# Tuning a minibinder against cytochrome c

The target is cytochrome c from Gammaproteobacteria, possibly a single domain of it.

Target sequence: MKKTTQSIVFALIASLSLTMPAWSGEELDRRESLNLTASEKHHLLSEMRTMLGSIQGILTGIGTEDRDLIMRSAREAGMQMTRGTPQSLKQKLPPAFKEIGPPTHMMFDELAVRAETDDMATLAEFTGQLMRKCQQCHAKFKAD

Starting binder sequence: QEDEDFDEDDEYEREFEDWMYDYFKARGVDGDDIKEAYKRYREDGEYEDPDDFFYDLLRFMLRRRR

This is the structural model for those sequences.
């Protein structure tokens, strides 16, 4: 008797849980989509991987006090990188994206110049400011 | 991509000038000094592209602030 009553109550609770509507997850990411083709997305993500590799080299160079490594790594993600961006991709970038992107690349170029003379603690702080730009852009846009 | 090169170098040059101006202006450089520096770049022909000019200008501006 107790086992049967307990099984009925348990089955009713489980049924109520299973009938609750699943909440859609499509509103969880409210970042602006860039509406890129597969080729444009591939190019943008390739640029992002190069910029990530640049940051890795900068941090390694700071940790080993290797100014040449810092300078070379930073130049890889500077304004020259934007010369390779296809025009069709450039035309799809909204104004807010264009306000963050070029200044970020220019900060990589500035870091390369600062690496000639600045101490490692100063270079690390500037790298932190640079990475705040990365966060700014990634908080607003998605390449889906 | 060289398929679209007819206007791309000219567009890059114009956009670069605007971005460079805004970059230094935001960092407290006098706007007339920025304009004069870019005018010399265009007139003297010392640099083959604006990226190399930008590096030398960065060195100059950072030295002035120290």
């Amino acid at each position: 008797m107790k086992k049967t009553t307990q099984s009925i109550v348990f089955a009713l609770i489980a049924s109520l849980s299973l009938t609750m509507p699943a909440w859609s997850g499509e509103e969880l990411d409210r970042r602006e989509s860039l509406n890129l083709t597969a080729s444009e997305k591939h190019h943008l993500l390739s640029e992002m991987r190069t910029m990530l590799g640049s940051i890795q080299g900068i941090l390694t160079g700071i940790g080993t006090e290797d100014r040449d490594l810092i300078m070379r790594s930073a130049r890889e993600a500077g304004m020259q990188m934007t010369r390779g961006t296809p025009q069709s991709l450039k035309q799809k970038l909204p104004p807010a994206f264009k306000e963050i992107g070029p200044p970020t690349h220019m900060m990589f170029d500035e870091l390369a110049v600062r690496a000639e003379t600045d101490d490692m603690a100063t270079l690390a702080e500037f790298t932190g400011q640079l990475m705040r730009k990365c966060q700014q852009c990634h908080a607003k846009f998605k390449a889906d | 991509q060289e398929d679209e090169d007819f206007d791309e170098d000219d567009e890059y040059e114009r956009e670069f000038e605007d971005w460079m101006y805004d970059y230094f202006k935001a960092r407290g450089v006098d706007g007339d000094d920025i304009k004069e520096a870019y005018k010399r770049y265009r007139e003297d022909g010392e640099y083959e592209d604006p990226d190399d000019f930008f590096y030398d200008l960065l060195r100059f501006m950072l030295r002035r602030r120290r």

Every structure and every effect on binding described here comes from computation rather than experiment.

## Mutant 1

Problem: What does p.Tyr23Phe/p.Tyr55Phe in the binder do to predicted binding?

Solution: It greatly weakens it, so the starting design remains the reference, meaning the best design so far and the base for the next mutant. Each change removes a hydroxyl: binder Tyr23 hydrogen-bonds to target Glu110, and binder Tyr55 to target Asp109. The mutant cannot be placed reliably on the target, and the two losses cannot be weighed separately.

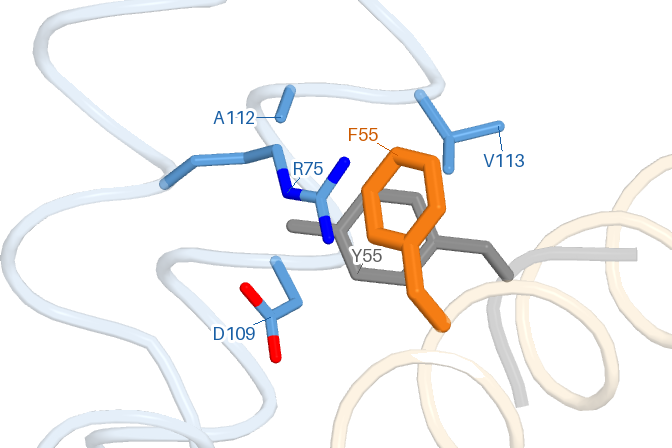
The p.Tyr55Phe change beside target Arg75, Asp109, Ala112 and Val113, with the old side chain gray, the new one orange and target residues blue. These views use one predicted model apiece and draw its polar contacts as dashes; some don't hold up in repeat predictions, and the text doesn't count them.

## Mutant 2

Problem: True or false: p.Phe16Ser/p.Tyr23Pro strengthens modelled binding?

Solution: False; modelled binding gets far weaker, and the reference stays. The original rings cover target methionines, Phe16 against Met79 and Met106, and Tyr23 against Met106 and Met107. No dependable complex emerges, plausibly because serine is too small and polar for this greasy patch and proline disturbs the binder's first helix.

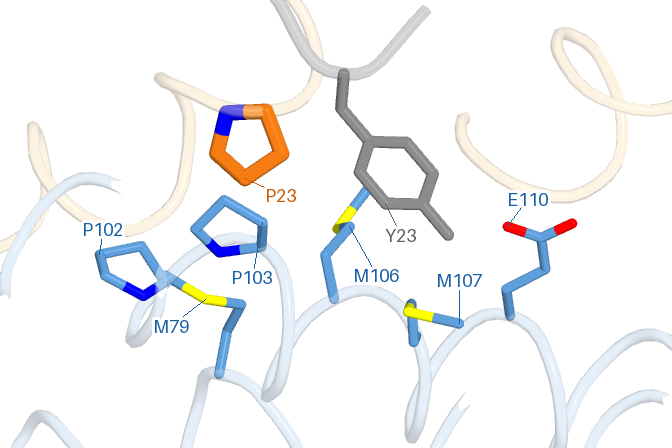
The p.Tyr23Pro change near target Met106, Met107 and Glu110.

## Mutant 3

Problem: Is predicted binding impaired by p.Glu11Ser/p.Tyr12Arg/p.Arg59Ala/p.Leu62Phe?

Solution: No, it is roughly preserved, though the changes are not kept. Binder position 12 lets go of target Met79 and Arg83, and position 59 loses its salt bridge to target Glu116. Binder Phe62 covers target Glu110, Val113 and Arg114 as leucine does. The lost contacts seem dispensable, or are offset by shifts elsewhere.

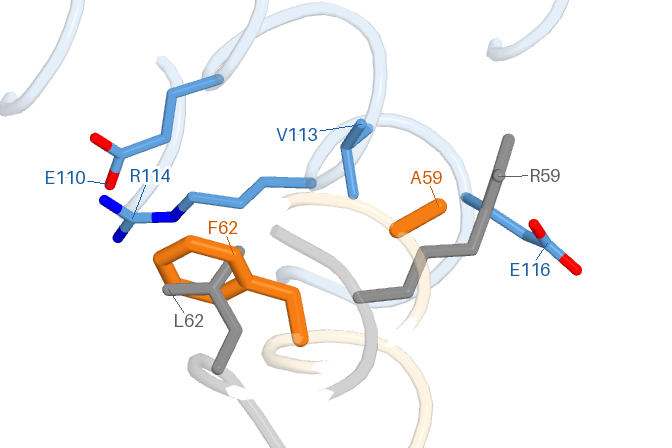
The p.Arg59Ala/p.Leu62Phe changes with target Glu110, Val113, Arg114 and Glu116.

## Mutant 4

Problem: How does p.Asp51Glu/p.Tyr55Phe change predicted affinity?

Solution: It raises it, and this mutant becomes the reference. The binder's longer Glu51 keeps the salt bridge to target Arg83 and also reaches Met79. Binder Phe55 retains its packing against target Arg75, Asp109, Ala112 and Val113 without a hydroxyl. That suggests mutant 1 suffers mainly from its change at Tyr23.

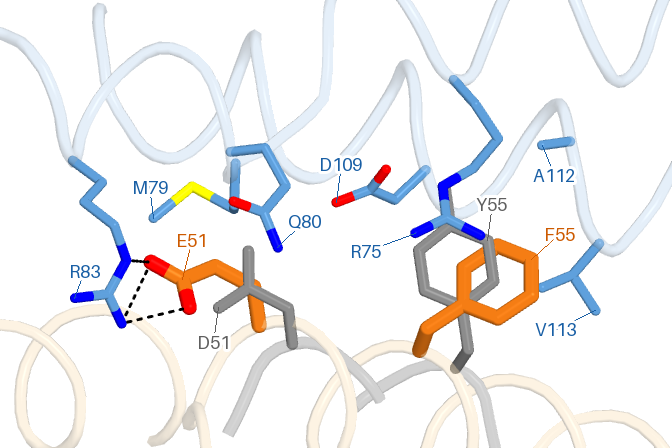
The p.Asp51Glu/p.Tyr55Phe changes with target Arg75, Met79, Arg83 and Asp109.

## Mutant 5

Problem: Is p.Phe16Tyr/p.Phe54Ala/p.Phe55Tyr/p.Arg59Gly harmful or helpful?

Solution: Very harmful to predicted binding, so the reference stands. Binder Ala54 cannot reach target Met79, Met106 or Asp109, all of which phenylalanine touches. Binder Tyr16 loses target Met106, and Gly59 gives up the bridge to target Glu116. Uncovering the methionines is a likely cost, and glycine may also loosen the helix.

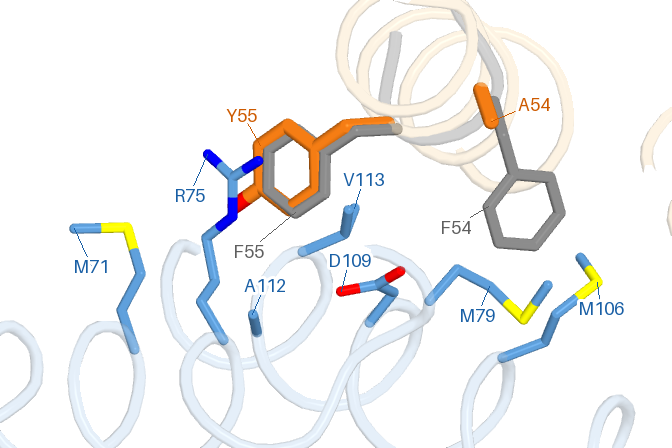
The p.Phe54Ala/p.Phe55Tyr changes among target Arg75, Met79, Met106 and Asp109.

## Mutant 6

Problem: Would you estimate that p.Leu58Tyr/p.Leu62Val improves, impairs or maintains binding?

Solution: It is predicted to impair binding severely and is dropped. Both leucines, on the binder's third helix, rest against target Glu110 and Val113. The mutant has no trustworthy placement to inspect, but tyrosine may be too bulky at 58, and valine is a poorer helix former than leucine.

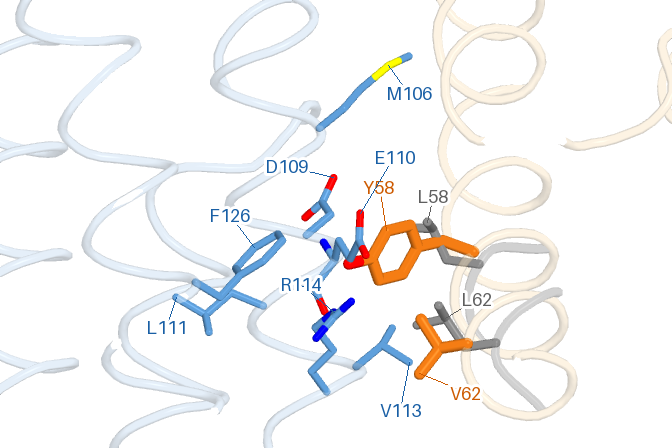
The p.Leu58Tyr/p.Leu62Val changes overlaid on the reference pose, near target Asp109, Glu110 and Val113.

## Mutant 7

Problem: What does p.Tyr23Ile/p.Phe55Lys do to computed binding?

Solution: It weakens it sharply, and neither change is kept. Binder Ile23 holds only target Met106, losing Pro103, Met107 and the hydrogen bond to Glu110. Binder Lys55 gains a salt bridge to target Asp109 but brings positive charge close to Arg75. Either drawback could outweigh the new bridge.

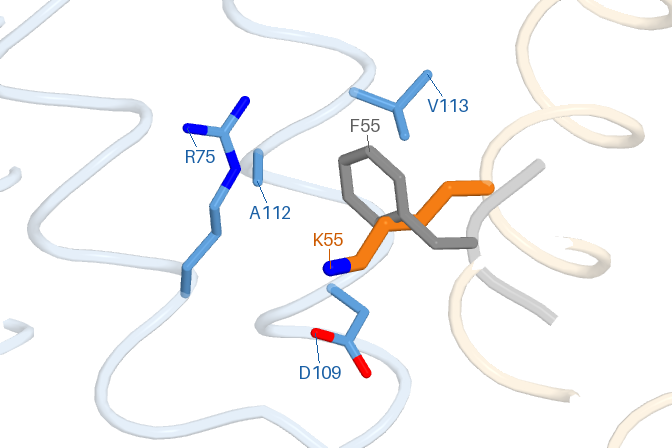
The p.Phe55Lys change with target Arg75, Asp109, Ala112 and Val113.

## Mutant 8

Problem: True or false: p.Leu62Phe/p.Arg66Val strengthens predicted binding?

Solution: False; it is essentially unchanged, and the reference stays. Binder Phe62 adds contact with target Arg114, while Val66 cannot make arginine's hydrogen bond to target Thr117. As in mutant 3, position 62 appears to accept a larger hydrophobic group without obvious benefit.

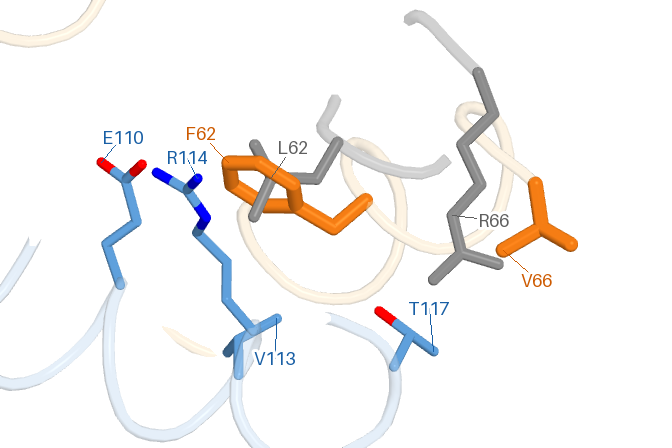
The p.Leu62Phe/p.Arg66Val changes beside target Val113, Arg114 and Thr117.

## Mutant 9

Problem: Is modelled binding impaired by p.Trp19Tyr/p.Tyr23Met/p.Glu51Trp/p.Arg59Ala?

Solution: Yes, heavily, and the mutant is set aside. In the reference, binder Trp19 lies against target Met79, Pro102 and Met106, while the other three residues make polar links to target Glu110, Arg83 and Glu116. With no credible bound structure, the cause is uncertain, although losing Tyr23 is a recurring suspect.

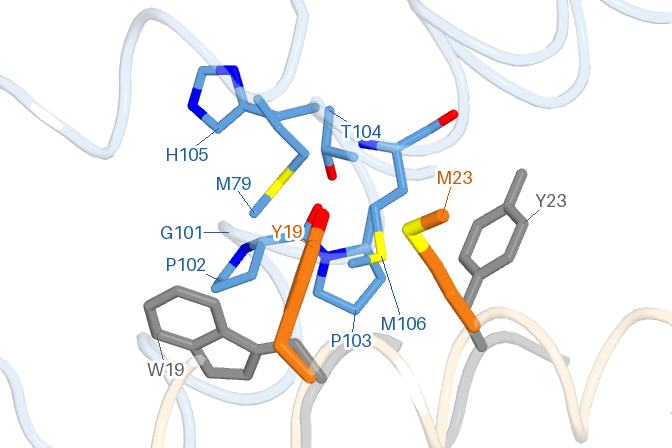
The p.Trp19Tyr/p.Tyr23Met changes overlaid on the reference pose, near target Met79, Pro102, Pro103 and Met106.

## Mutant 10

Problem: How does p.Phe16Gly/p.Leu58Ile change expected affinity?

Solution: It lowers it greatly, leaving the reference in place. Binder Ile58 keeps leucine's contacts and adds target Met106, whereas Gly16 abandons target Met79 and Met106. The binder's nearby Glu15 also loses its bridge to target Lys90. Replacing a ring with flexible glycine looks the likelier cause.

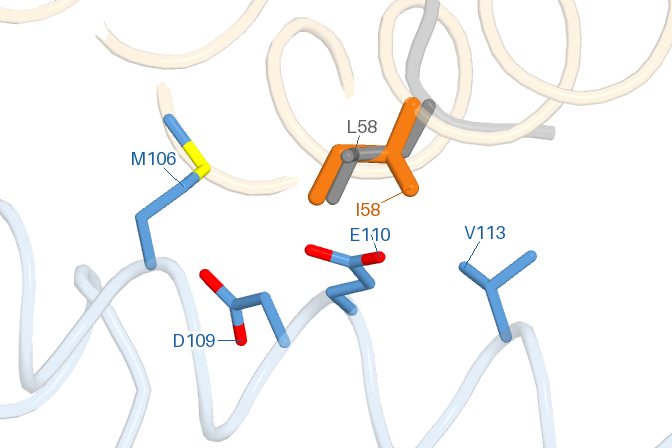
The p.Leu58Ile change with target Met106, Asp109, Glu110 and Val113.

## Mutant 11

Problem: Is p.Trp19Asp/p.Pro50Ile harmful or helpful?

Solution: Helpful, by prediction, and both changes enter the reference. Binder Asp19 still meets target Pro102 and Met106 but no longer Met79, and Ile50, like proline, only grazes target Arg83. Elsewhere, binder Tyr12 gains a hydrogen bond to the target's Met79 backbone and Arg63 bridges to target Glu116, while other contacts disappear. These exchanges do not clearly explain the gain.

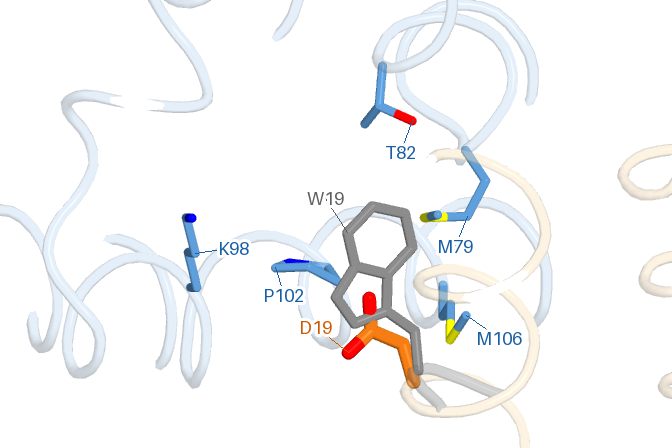
The p.Trp19Asp change near target Met79, Lys98, Pro102 and Met106.

## Mutant 12

Problem: Would you expect p.Glu8Lys/p.Glu11Leu/p.Asp19Thr/p.Ile50Ala to improve, impair or maintain binding?

Solution: It is expected to impair binding and is not kept. Binder Thr19 adds target Pro103, and the other three positions have little target contact before or after. The damage may be indirect: binder Glu51, Phe55 and Leu62 lose their links to target Arg83, Ala112 and Glu110, respectively.

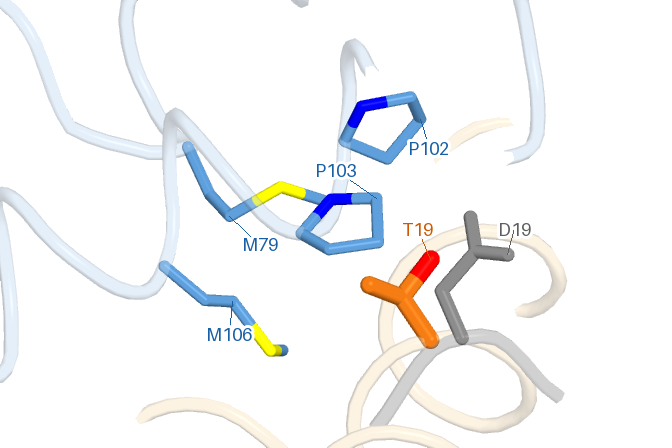
The p.Asp19Thr change with target Met79, Pro102, Pro103 and Met106.

## Mutant 13

Problem: What does p.Glu8Tyr/p.Tyr23Ile/p.Leu62Asn/p.Arg63Gln do to predicted binding?

Solution: It weakens it greatly, and the reference holds. Binder Ile23 again loses target Met107 and Glu110, and Gln63 drops the bridge to target Glu116. Binder Tyr8 reaches target Gln87, and Asn62 trades packing against target Glu110 for a hydrogen bond to Thr117, but these peripheral additions apparently cannot compensate.

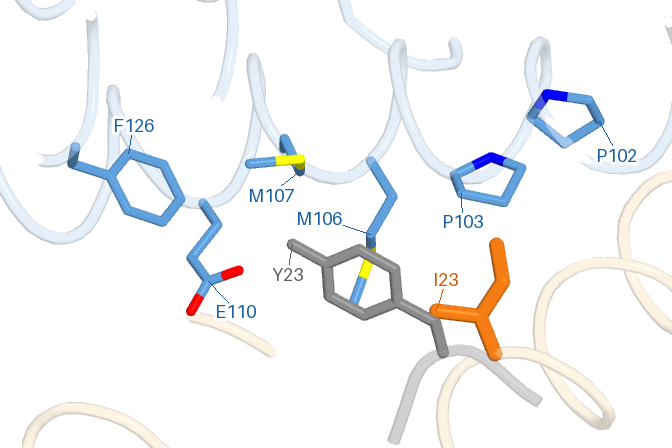
The p.Tyr23Ile change among target Pro103, Met106, Met107 and Glu110.

## Mutant 14

Problem: True or false: p.Glu51Gln/p.Arg66His strengthens computed binding?

Solution: False; it stays about level, and the reference is retained. Binder Gln51 exchanges the salt bridge to target Arg83 for hydrogen bonds to Asp109 and the Gln80 backbone. Binder His66 loses the bridge to target Asp118. Neither charge pair seems essential, perhaps because the hydrogen bonds make up the difference.

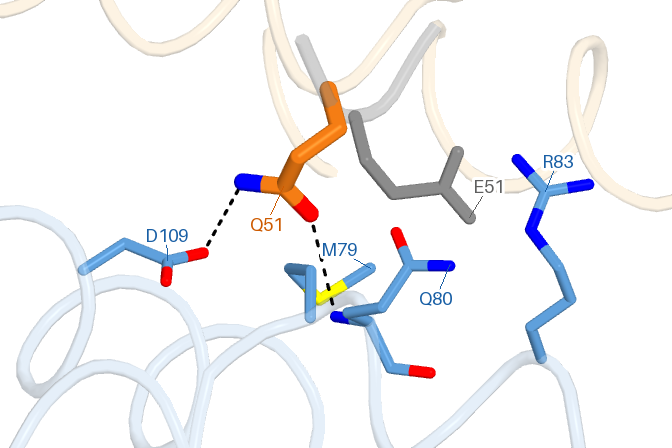
The p.Glu51Gln change with target Met79, Gln80, Arg83 and Asp109.

## Mutant 15

Problem: Is predicted binding impaired by p.Tyr38Ile/p.Asp49Arg/p.Phe55Glu/p.Phe60Trp?

Solution: Not at all; it is enhanced, and all four changes join the reference. Binder Glu55 replaces ring packing against target Arg75 with a salt bridge and still touches Val113. Binder Glu55 and Arg49 also sit near like charges, target Asp109 and Arg83 respectively. The new bridge is a plausible source of the gain, but binder positions 38 and 60, without lasting target contact, could act through the fold.

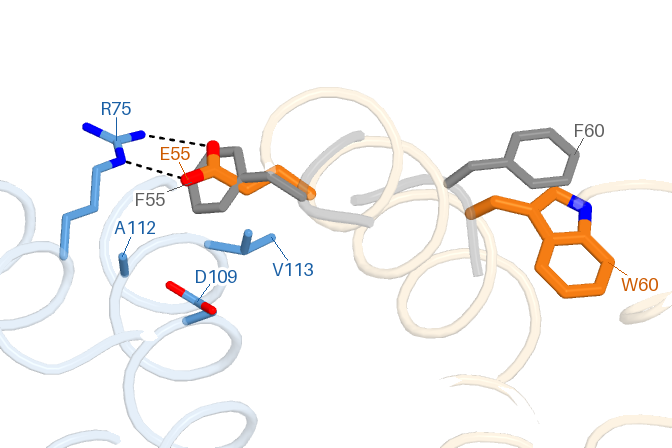
The p.Phe55Glu/p.Phe60Trp changes, with target Arg75, Asp109, Ala112 and Val113.

## Mutant 16

Problem: How does p.Arg49Gln/p.Glu51Gln/p.Phe54Arg/p.Arg59Ser change modelled affinity?

Solution: It lowers it, so the reference stays. Binder Arg54 bridges to target Asp109 but leaves Met106, and Gln49 removes a like-charge pairing with target Arg83. Binder positions 51 and 59 lose their salt bridges, as they do at no net cost in mutants 14 and 3, which casts suspicion on the missing Phe54 ring.

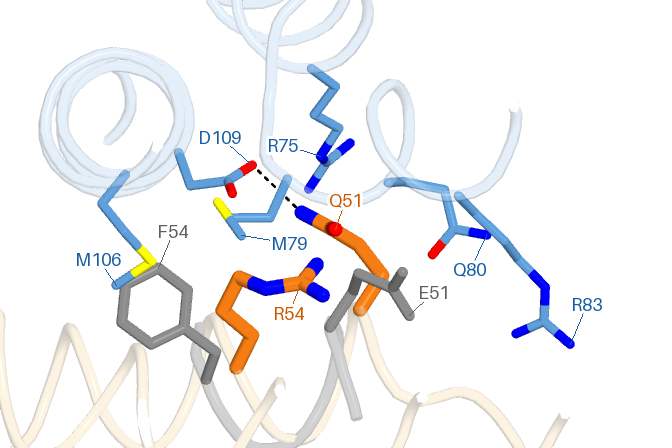
The p.Glu51Gln/p.Phe54Arg changes with target Met79, Arg83, Met106 and Asp109.

## Mutant 17

Problem: Is p.Tyr23Trp/p.Phe54Val harmful or helpful?

Solution: Very harmful, the prediction says, and both changes are discarded. Binder Trp23 preserves packing with target Pro103, Met106 and Met107 but lacks the hydrogen bond to Glu110. The binder's smaller Val54 loses target Asp109. A ring alone seems insufficient at 23, though valine may share the blame.

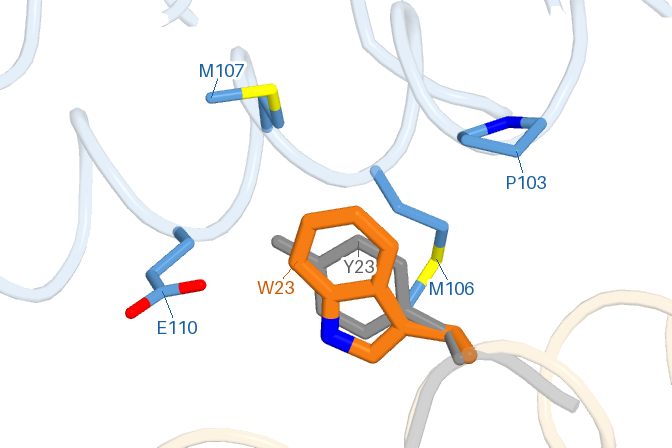
The p.Tyr23Trp change beside target Pro103, Met106, Met107 and Glu110.

## Mutant 18

Problem: In your estimate, does p.Phe16Leu/p.Arg27Ser improve, impair or maintain binding?

Solution: It impairs predicted binding and is not kept. Binder Leu16 touches target Met79 but misses Met106, and Ser27 loses arginine's salt bridge to target Glu110. Both losses flank the binder's Tyr23, and either could matter.

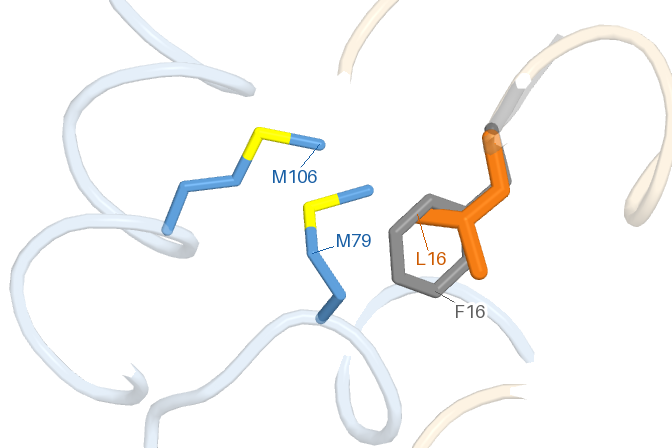
The p.Phe16Leu change with target Met79 and Met106.

## What this target wants

The best design is mutant 15, predicted to bind far better than the start. It carries p.Trp19Asp/p.Tyr38Ile/p.Asp49Arg/p.Pro50Ile/p.Asp51Glu/p.Tyr55Glu/p.Phe60Trp.

Final binder sequence: QEDEDFDEDDEYEREFEDDMYDYFKARGVDGDDIKEAIKRYREDGEYERIEDFFEDLLRWMLRRRR

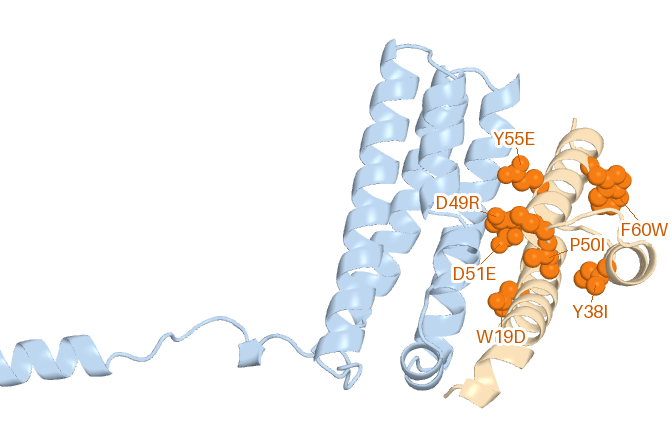
The final complex, with the target pale blue, the binder pale orange and side chains that differ from the start as orange spheres.

The predictions favor a hydrophobic center: binder Phe16 over target Met79 and Met106, Phe54 over target Met106 and Asp109, and Leu58 against target Asp109, Glu110 and Val113. At binder position 23 they favor tyrosine, whose ring covers target Pro103, Met106 and Met107 while it hydrogen-bonds to Glu110, also the partner of binder Arg27. Every mutant altering 16, 23, 54 or 58 fares worse, although none of those changes is tested alone.

Around this center, the favored design pairs binder Glu55 with target Arg75 and binder Glu51 with target Arg83, though glutamine appears acceptable at 51. Binder position 19 needs no large ring, 62 accepts leucine or phenylalanine, and the arginines at 59 and 66 seem replaceable.

The predictions argue against shrinking the central rings, removing the Tyr23 hydroxyl, putting glycine or proline in the middle of the contacting helices, and placing lysine at binder position 55 beside target Arg75.